Reshaping a nanobody against ribosomal protein uS15

The site on bacterial small ribosomal subunit protein uS15 poses a problem of mixed chemistry. Its helices expose leucine, isoleucine and valine among polar and positively charged side chains, and the chain ends in a loop carrying another arginine. A binder has to cover greasy surface while accommodating charges that are costly to strip of water.

Target sequence: MGLDTSTKKQIINDHKLNDSDTGSTEVQIAILTKRILGLTDHLIQHNHDEITRRGLLRLVSQRRKLLRYLKSENTQRYLSIIATLNLRK

Starting nanobody sequence: QVQLVESGGGLVQPGGSLRLSCAASRSVSGLFRVGWYRQAPGKERESVASHIIGFNPKYADSVKGRFTISRDNAKNTVYLQMNSLKPEDTAVYYCTTIDAATRRVSWGQGTQVTVSS

The predicted pose of the binder on its target:
Amino acid sequence: MGLDTSTKKQIINDHKLNDSDTGSTEVQIAILTKRILGLTDHLIQHNHDEITRRGLLRLVSQRRKLLRYLKSENTQRYLSIIATLNLRK
Amino acid sequence: QVQLVESGGGLVQPGGSLRLSCAASRSVSGLFRVGWYRQAPGKERESVASHIIGFNPKYADSVKGRFTISRDNAKNTVYLQMNSLKPEDTAVYYCTTIDAATRRVSWGQGTQVTVSS
């Protein structure tokens, strides 16, 4: 379950810190969040899909690491991204 | 595999309340996702409420403000509190989970909710 280019560009634009920000921690967290939600929805319908199941585990771990990093580096940016993405502290 | 048993459904008048229970065979704190789906006659199954660890709960627009999903670790139970019920809420309600360790999906057998005068 990859994101198409158009959806990825929209996520980057919605979460960028400035016009040149295409790879910031917030953008990466937003992309991972969208992918996690999509894989979760897919698994509800296709419980036998081992590739998606393993992919979901990896994405959840990756996002957790980035959230921890952001929280330690800048609490306000962390609070902003979790509010924007409807995540729990 | 997590075994799920729903209960708490029944007949209720419009404006009434019900609390659905979903007893899990494993600790609900170890469930990556818990959720409730419903299916009315002649309609596709739709998500009603879900809670993924690390997220706030998510609700279908038709039930926001009226339904609340929760977990009770002491009782290993997932709840759906349904307030201000409407005839349109009539459906079979299913509990679903994704296990945190295995990412395996489980579904309950469903419980009927009927909202009628």
């Amino acid at each position: 379950m990859g994101l198409d280019t158009s959806t990825k560009k929209q996520i980057i634009n919605d979460h960028k810190l400035n016009d040149s920000d295409t790879g910031s921690t917030e953008v990466q967290i937003a992309i991972l969040t969208k992918r996690i939600l999509g894989l979760t929805d897919h698994l509800i319908q296709h419980n036998h899909d081992e590739i998606t199941r393993r992919g979901l585990l990896r994405l959840v771990s990756q996002r957790r690491k980035l959230l921890r990093y952001l929280k330690s580096e800048n609490t306000q940016r962390y609070l902003s991204i979790i509010a924007t993405l409807n995540l729990r502290k | 595999q997590v075994q799920l048993v729903e209960s708490g459904g029944g007949l209720v008048q419009p404006g009434g309340s019900l609390r659905l229970s979903c007893a899990a065979s494993r600790s609900v704190s170890g469930l990556f996702r818990v959720g409730w789906y419903r299916q009315a006659p002649g309609k596709e199954r739709e998500s009603v409420a879900s809670h993924i660890i690390g997220f706030n709960p998510k609700y279908a627009d038709s039930v926001k403000g009226r339904f609340t999903i929760s977990r009770d670790n002491a009782k290993n139970t997932v709840y759906l509190q349904m307030n201000s019920l409407k005839p349109e809420d009539t459906a079979v309600y299913y509990c679903t989970t994704i296990d945190a360790a295995t990412r395996r999906v489980s579904w309950g057998q469903g419980t009927q909710v009927t909202v009628s005068s």

Residues are numbered sequentially along each chain, not by an antibody convention. Every structure and change in binding here comes from computer prediction, with nothing measured in the lab.

At the start, the binder's CDR1 lies against target T40, I44, L56 and V60. CDR2 reaches from target T33 and L37 to the terminal loop, and CDR3 covers target L43, I44, N47, R53 and L57. Each candidate is built from the running best and compared with it.

Relative to the running best, H51R in CDR2 makes the predicted interaction neither stronger nor weaker. The histidine hydrogen-bonds to target R88, whereas the arginine finds no steady partner. That bond appears dispensable, but nothing is gained, so H51 stays.

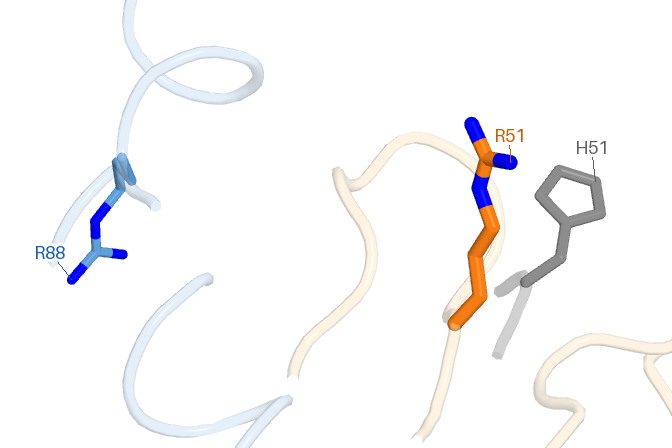
Binder H51R is shown near target R88, with the old side chain gray, the new one orange and target residues blue, as in all close-ups. In every panel, a dashed line is a polar contact in that particular model; the description keeps to bonds found in a majority of the models.

As for I52V in CDR2 with A100E in CDR3, the binder is predicted to end up binding better. Position 52 shifts from target T40 to L37, while binder F32 and I98 settle against T40 and binder N56 loses its backbone bond to target N86. Neither residue at 100 makes steady contact. The smaller valine may allow closer seating, though its effect is not isolated. Both substitutions carry forward.

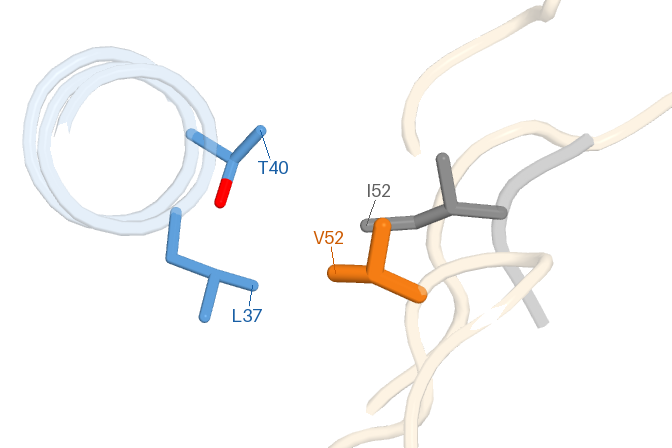
Binder I52V is shown with target L37 and T40.

Status of K58Y in CDR2 with T102E and V105G in CDR3: predicted affinity diminished versus the running best. Binder K58 had no steady contact and T102 only grazed target R53, but V105 rested on target L43, I44 and N47. Glycine removes that side chain, a plausible cause, yet the candidate has no reliable pose to inspect. It is set aside.

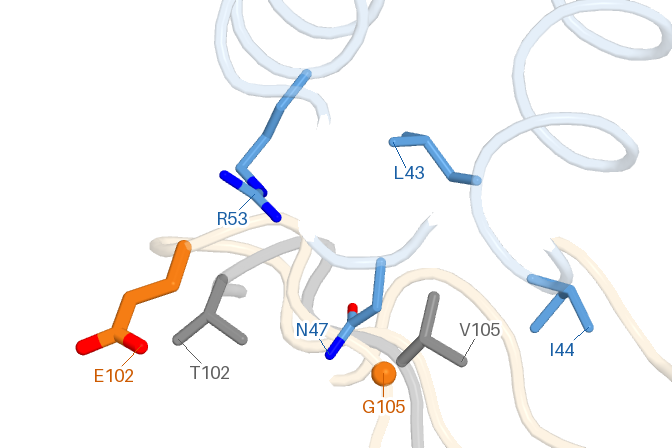
Binder V105G and T102E are shown with target L43, I44, N47 and R53.

Introducing I53E and F55W in CDR2 with R103M in CDR3 increases the binder's computed affinity. Methionine keeps the backbone bond to target R53, lies across target L56, L57 and V60, and removes a positive charge near target R64, which plausibly suits this greasy, arginine-flanked patch. Tryptophan retains target T33 and L37 while trading R63 for K34. Position 53 moves from brushing target R88 to brushing R63. The substitutions share the credit and are all kept.

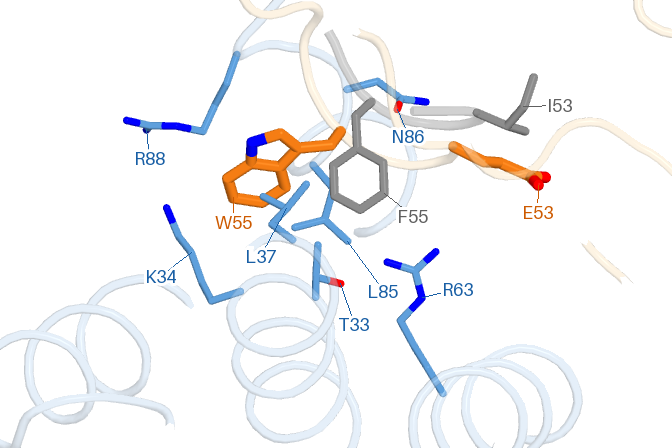
Binder F55W and I53E are shown with target T33, K34, L37, R63, L85, N86 and R88.

E53A with W55Q, both in CDR2, is a probable wash in the model. Glutamine gives up target T33 and K34 but keeps L37 and hydrogen-bonds to the backbone at target L85 and N86. Alanine, like the glutamate before it, scarcely meets the target. New polar bonds may offset lost packing, and the running best stands.

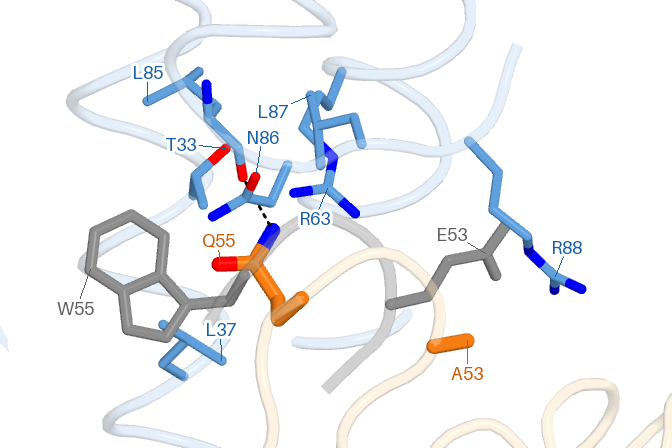
Binder W55Q and E53A are shown with target T33, L37, R63, L85, N86, L87 and R88.

The model suggests that F32L in CDR1 with V52A in CDR2 leaves affinity where it was. Leucine keeps target I36 and T40 and exchanges V60 for L56, while alanine nearly lets go of target L37. Binder E53 gains salt bridges to target R63 and R88, perhaps compensating. Neither substitution is kept.

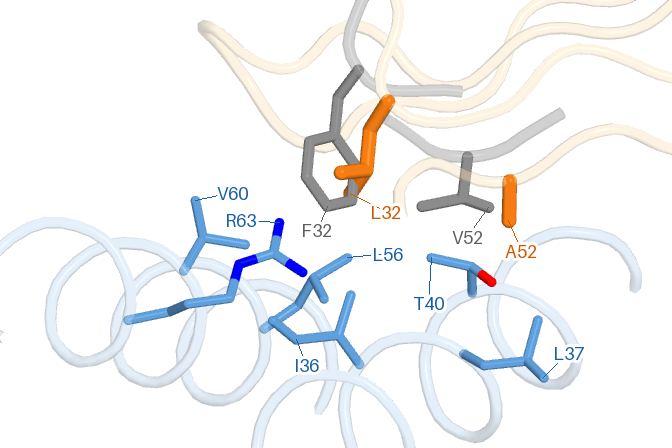
Binder F32L and V52A are shown with target I36, L37, T40, L56, V60 and R63.

Relative to the running best, W55M makes the modelled interaction neither stronger nor weaker. Methionine holds target L37 but loses T33 and K34. Since the glutamine also kept L37, that may be the contact that counts most here at this stage. W55 remains.

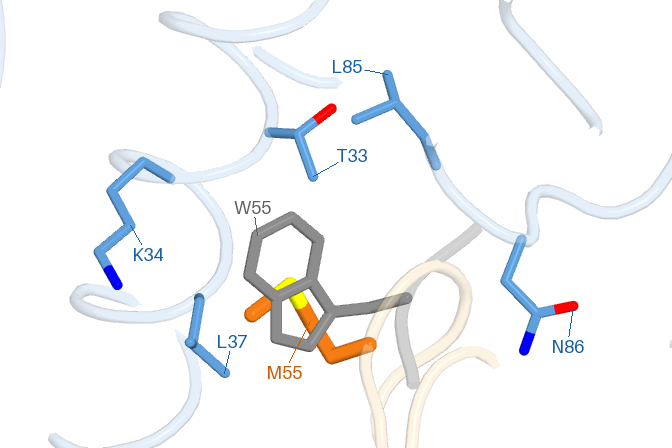
Binder W55M is shown with target T33, K34, L37, L85 and N86.

As for R33Q in CDR1, the binder is expected to bind about as well as before. The arginine's salt bridge to target D41 disappears, while glutamine keeps target I44 and adds T40. An exposed salt bridge often earns little, because water serves both charges well. R33 is retained.

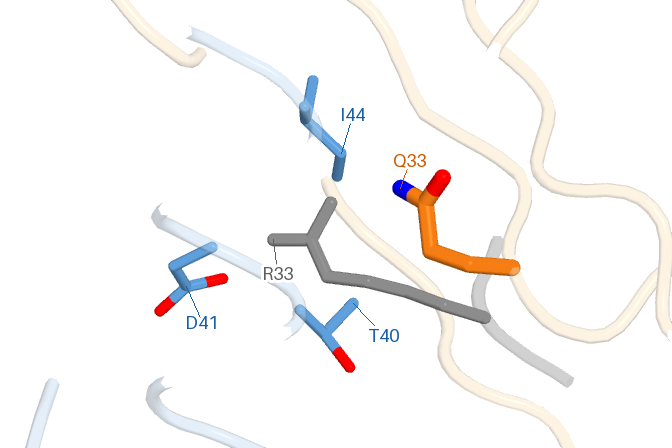
Binder R33Q is shown with target T40, D41 and I44.

Status of F32H in CDR1 with R104L in CDR3: predicted affinity improved over the running best. Histidine gives up target I36 and V60 but hydrogen-bonds to the T40 it rests on. Leucine still lies against target R53, sacrificing a salt bridge to target E50 but ending the like-charge encounter with R53. Binder E53 also pairs with target R88. Better polar matching may explain the gain, and both substitutions carry forward.

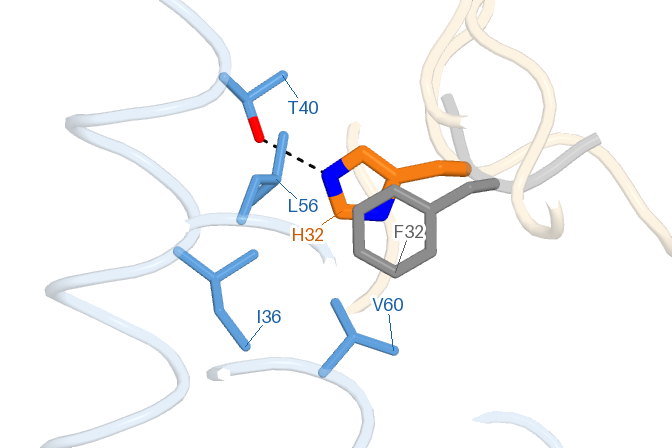
Binder F32H is shown with target I36, T40, L56 and V60.

Introducing R33F in CDR1 with V105R in CDR3 sharply decreases computed affinity. Phenylalanine keeps target I44 but loses T40. Arginine leaves target L43 and only skims I44 and N47, and binder I98 also comes off I44. A long, charged side chain seems ill suited to the valine's largely nonpolar seat, although R33F may contribute. The pair is dropped.

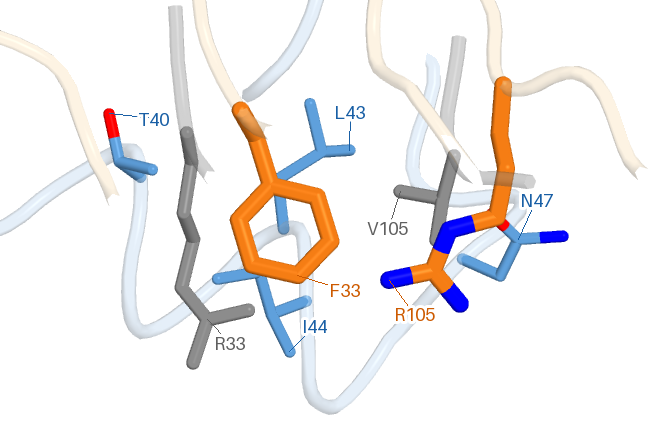
Binder V105R and R33F are shown with target T40, L43, I44 and N47.

E100Q with A101L, both in CDR3, is a probable impairment according to the prediction. In the running best, binder E100 now forms salt bridges with target R64 and R88, and neutral glutamine makes no steady contact. Leucine at 101 grazes target L57 just as alanine did. The lost charge is the likelier cause, and neither change is kept.

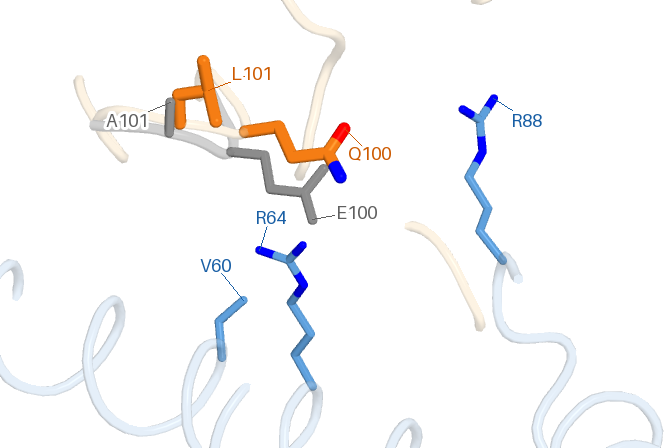
Binder E100Q and A101L are shown with target V60, R64 and R88.

The model suggests that K58M in CDR2 leaves affinity higher than before. Lysine had no steady partner, whereas methionine settles on target L37, though binder S29 loses a backbone bond to target R88. This lone substitution earns the credit, probably by extending the nonpolar cover over L37, and joins the running best.

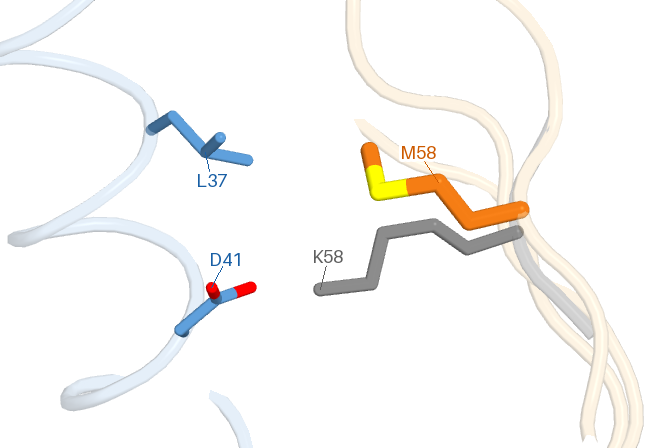
Binder K58M is shown with target L37 and D41.

Relative to the running best, N56L in CDR2 with V105A in CDR3 makes the predicted interaction much weaker. Leucine engages target N86 more closely than asparagine did, adding a backbone bond. Alanine keeps target I44 and N47 but no longer reaches L43, and binder E100 loses its salt bridge to target R88. Added contact evidently need not outweigh such losses, and the candidate is discarded.

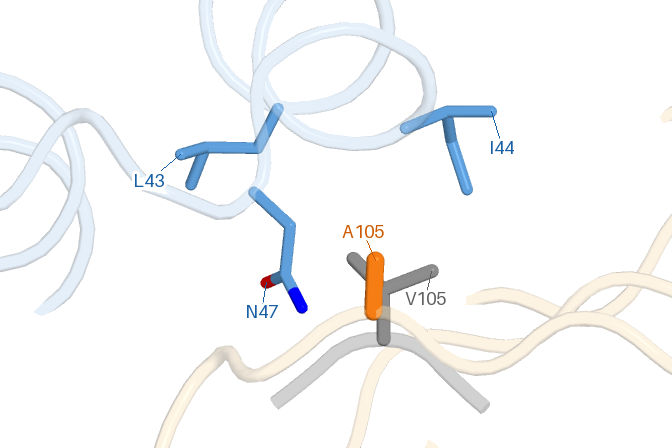
Binder V105A is shown with target L43, I44 and N47.

As for V52I in CDR2 with V105A, the binder ends up binding far worse in the model. Alanine again misses target L43. Isoleucine keeps target T40 but leaves L37, and binder W55 loses target K34 and its bond to the T33 backbone. The extra methyl group may unsettle CDR2, but both changes could contribute, and neither is adopted.

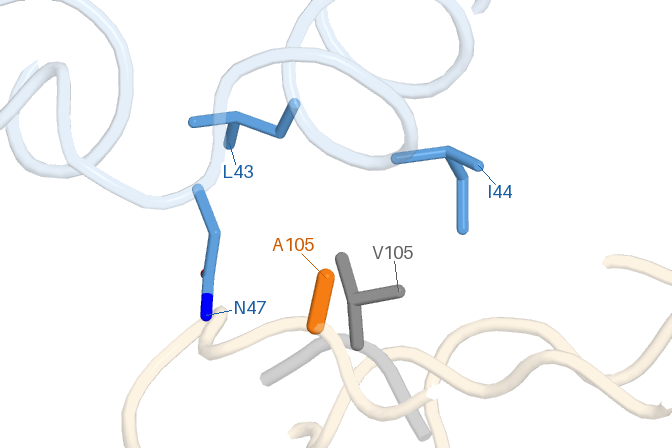
Binder V105A is shown with target L43, I44 and N47.

Status of E53I with W55L in CDR2: computed affinity greatly diminished versus the running best. The glutamate lay along target R88, pairing with its charge and bonding to its backbone, whereas isoleucine rests on target L87. Leucine keeps target T33, K34 and L37 but loses the hydrogen bonds to T33 and N86. These polar losses are the likely cost. Replacing both residues was tolerated earlier, before E53 had engaged R88, but here the running best stands.

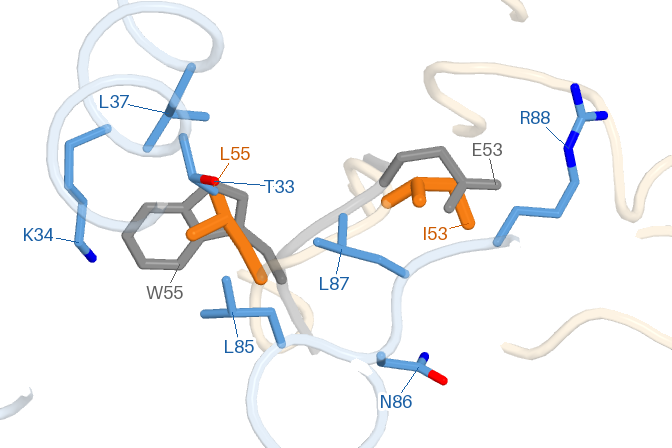
Binder W55L and E53I are shown with target T33, K34, L37, L85, N86, L87 and R88.

Introducing R33Q with V105A decreases predicted affinity. Glutamine preserves the arginine's contacts with target T40 and I44, while alanine again falls short of target L43. Because R33Q alone was neutral earlier, suspicion falls on the alanine. Both are left behind.

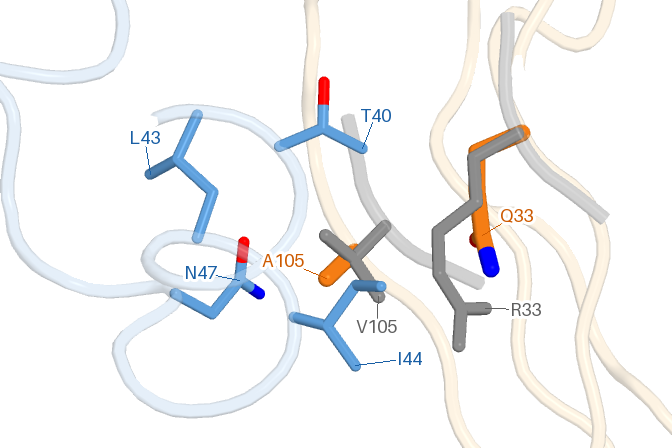
Binder V105A and R33Q are shown with target T40, L43, I44 and N47.

L31I in CDR1 with E53Q in CDR2 is modelled as a probable impairment, and a large one. Position 31 loses only a glancing touch on target R88. Glutamine, similar to glutamate in shape but uncharged, abandons R88 and merely brushes target R63, while binder V52 and W55 also lose contacts. This suggests that the charge helps hold CDR2 in this pose, though L31I is not ruled out. The pair is rejected.

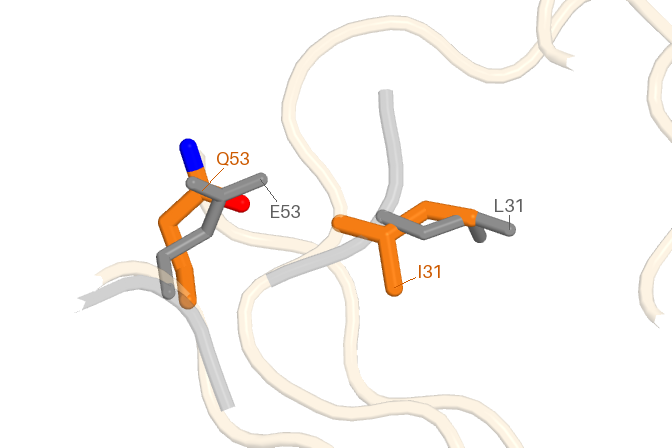
Binder E53Q and L31I are shown with the old binder laid onto the new pose and no target residue close enough to draw.

The model suggests that V105A alone leaves affinity lower than before. Alanine keeps target I44 and N47, including the backbone bond, but loses L43, and binder E100 parts from target R88. New contacts from framework Y37 and T96 to target I44 do not compensate. Valine's branches apparently fill a space that alanine cannot, so V105 stays. The steeper drops with N56L or V52I suggest that those substitutions carried costs of their own.

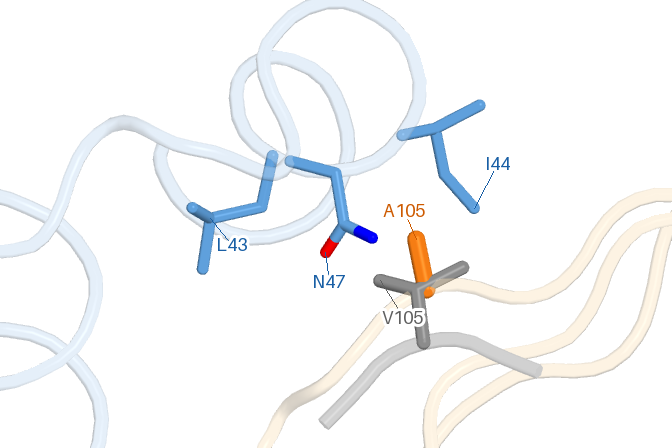
Binder V105A is shown with target L43, I44 and N47.

Relative to the running best, V52I with P57T in CDR2 makes the computed interaction much weaker. Isoleucine loses target T40 and hardly reaches L37, while binder W55 comes off target T33. Position 57 has no steady contact either way, although removing proline could loosen the loop. Isoleucine again looks a poor fit, without being tested alone, and neither change is kept.

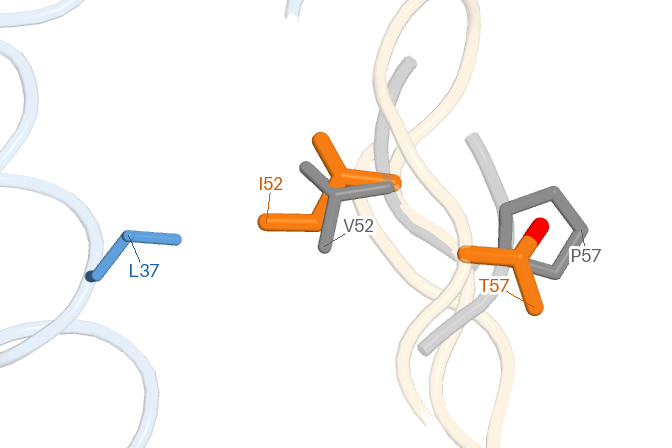
Binder V52I and P57T are shown with target L37, with the old binder laid onto the new pose.

The overall best is the candidate that introduced K58M, carrying F32H, I52V, I53E, F55W, K58M, A100E, R103M and R104L. It is predicted to bind far better than the starting nanobody, with moderate confidence in its modelled interface.

Final sequence: QVQLVESGGGLVQPGGSLRLSCAASRSVSGLHRVGWYRQAPGKERESVASHVEGWNPMYADSVKGRFTISRDNAKNTVYLQMNSLKPEDTAVYYCTTIDEATMLVSWGQGTQVTVSS

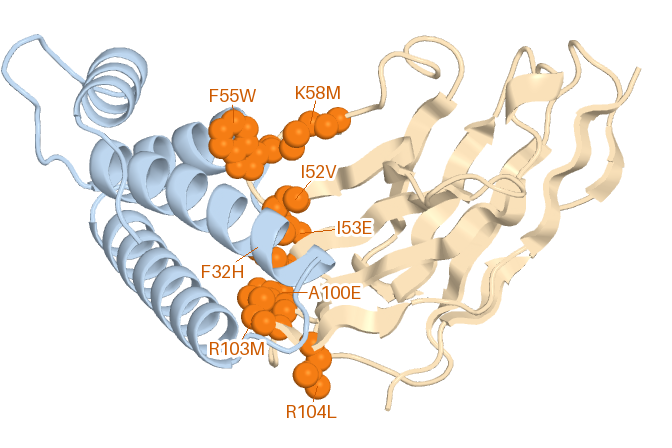
The whole final complex is shown with the target pale blue, the binder pale orange and side chains that differ from the start as orange spheres.

The predictions favor fitted nonpolar side chains over this target's greasy patches. The firmest evidence is for valine at binder 105, against target L43, I44 and N47, and methionine at binder 58, on target L37. Valine at binder 52 and tryptophan at 55 complete the cover of L37, although 55 tolerated methionine when tested. Methionine at binder 103 spans target L56, L57 and V60, and leucine at 104 lies along target R53.

Around those patches, the predictions favor glutamates at binder 53 and 100, facing target R88 and R64, and a hydrogen-bonding histidine at binder 32 beside target T40. These preferences, like those at 52, 103 and 104, rest on combined substitutions and are less certain. They argue for avoiding positive charge beside the target's arginines, neutral replacements for glutamates that have found partners, extra bulk at binder 52, and any shrinking or charging of binder 105.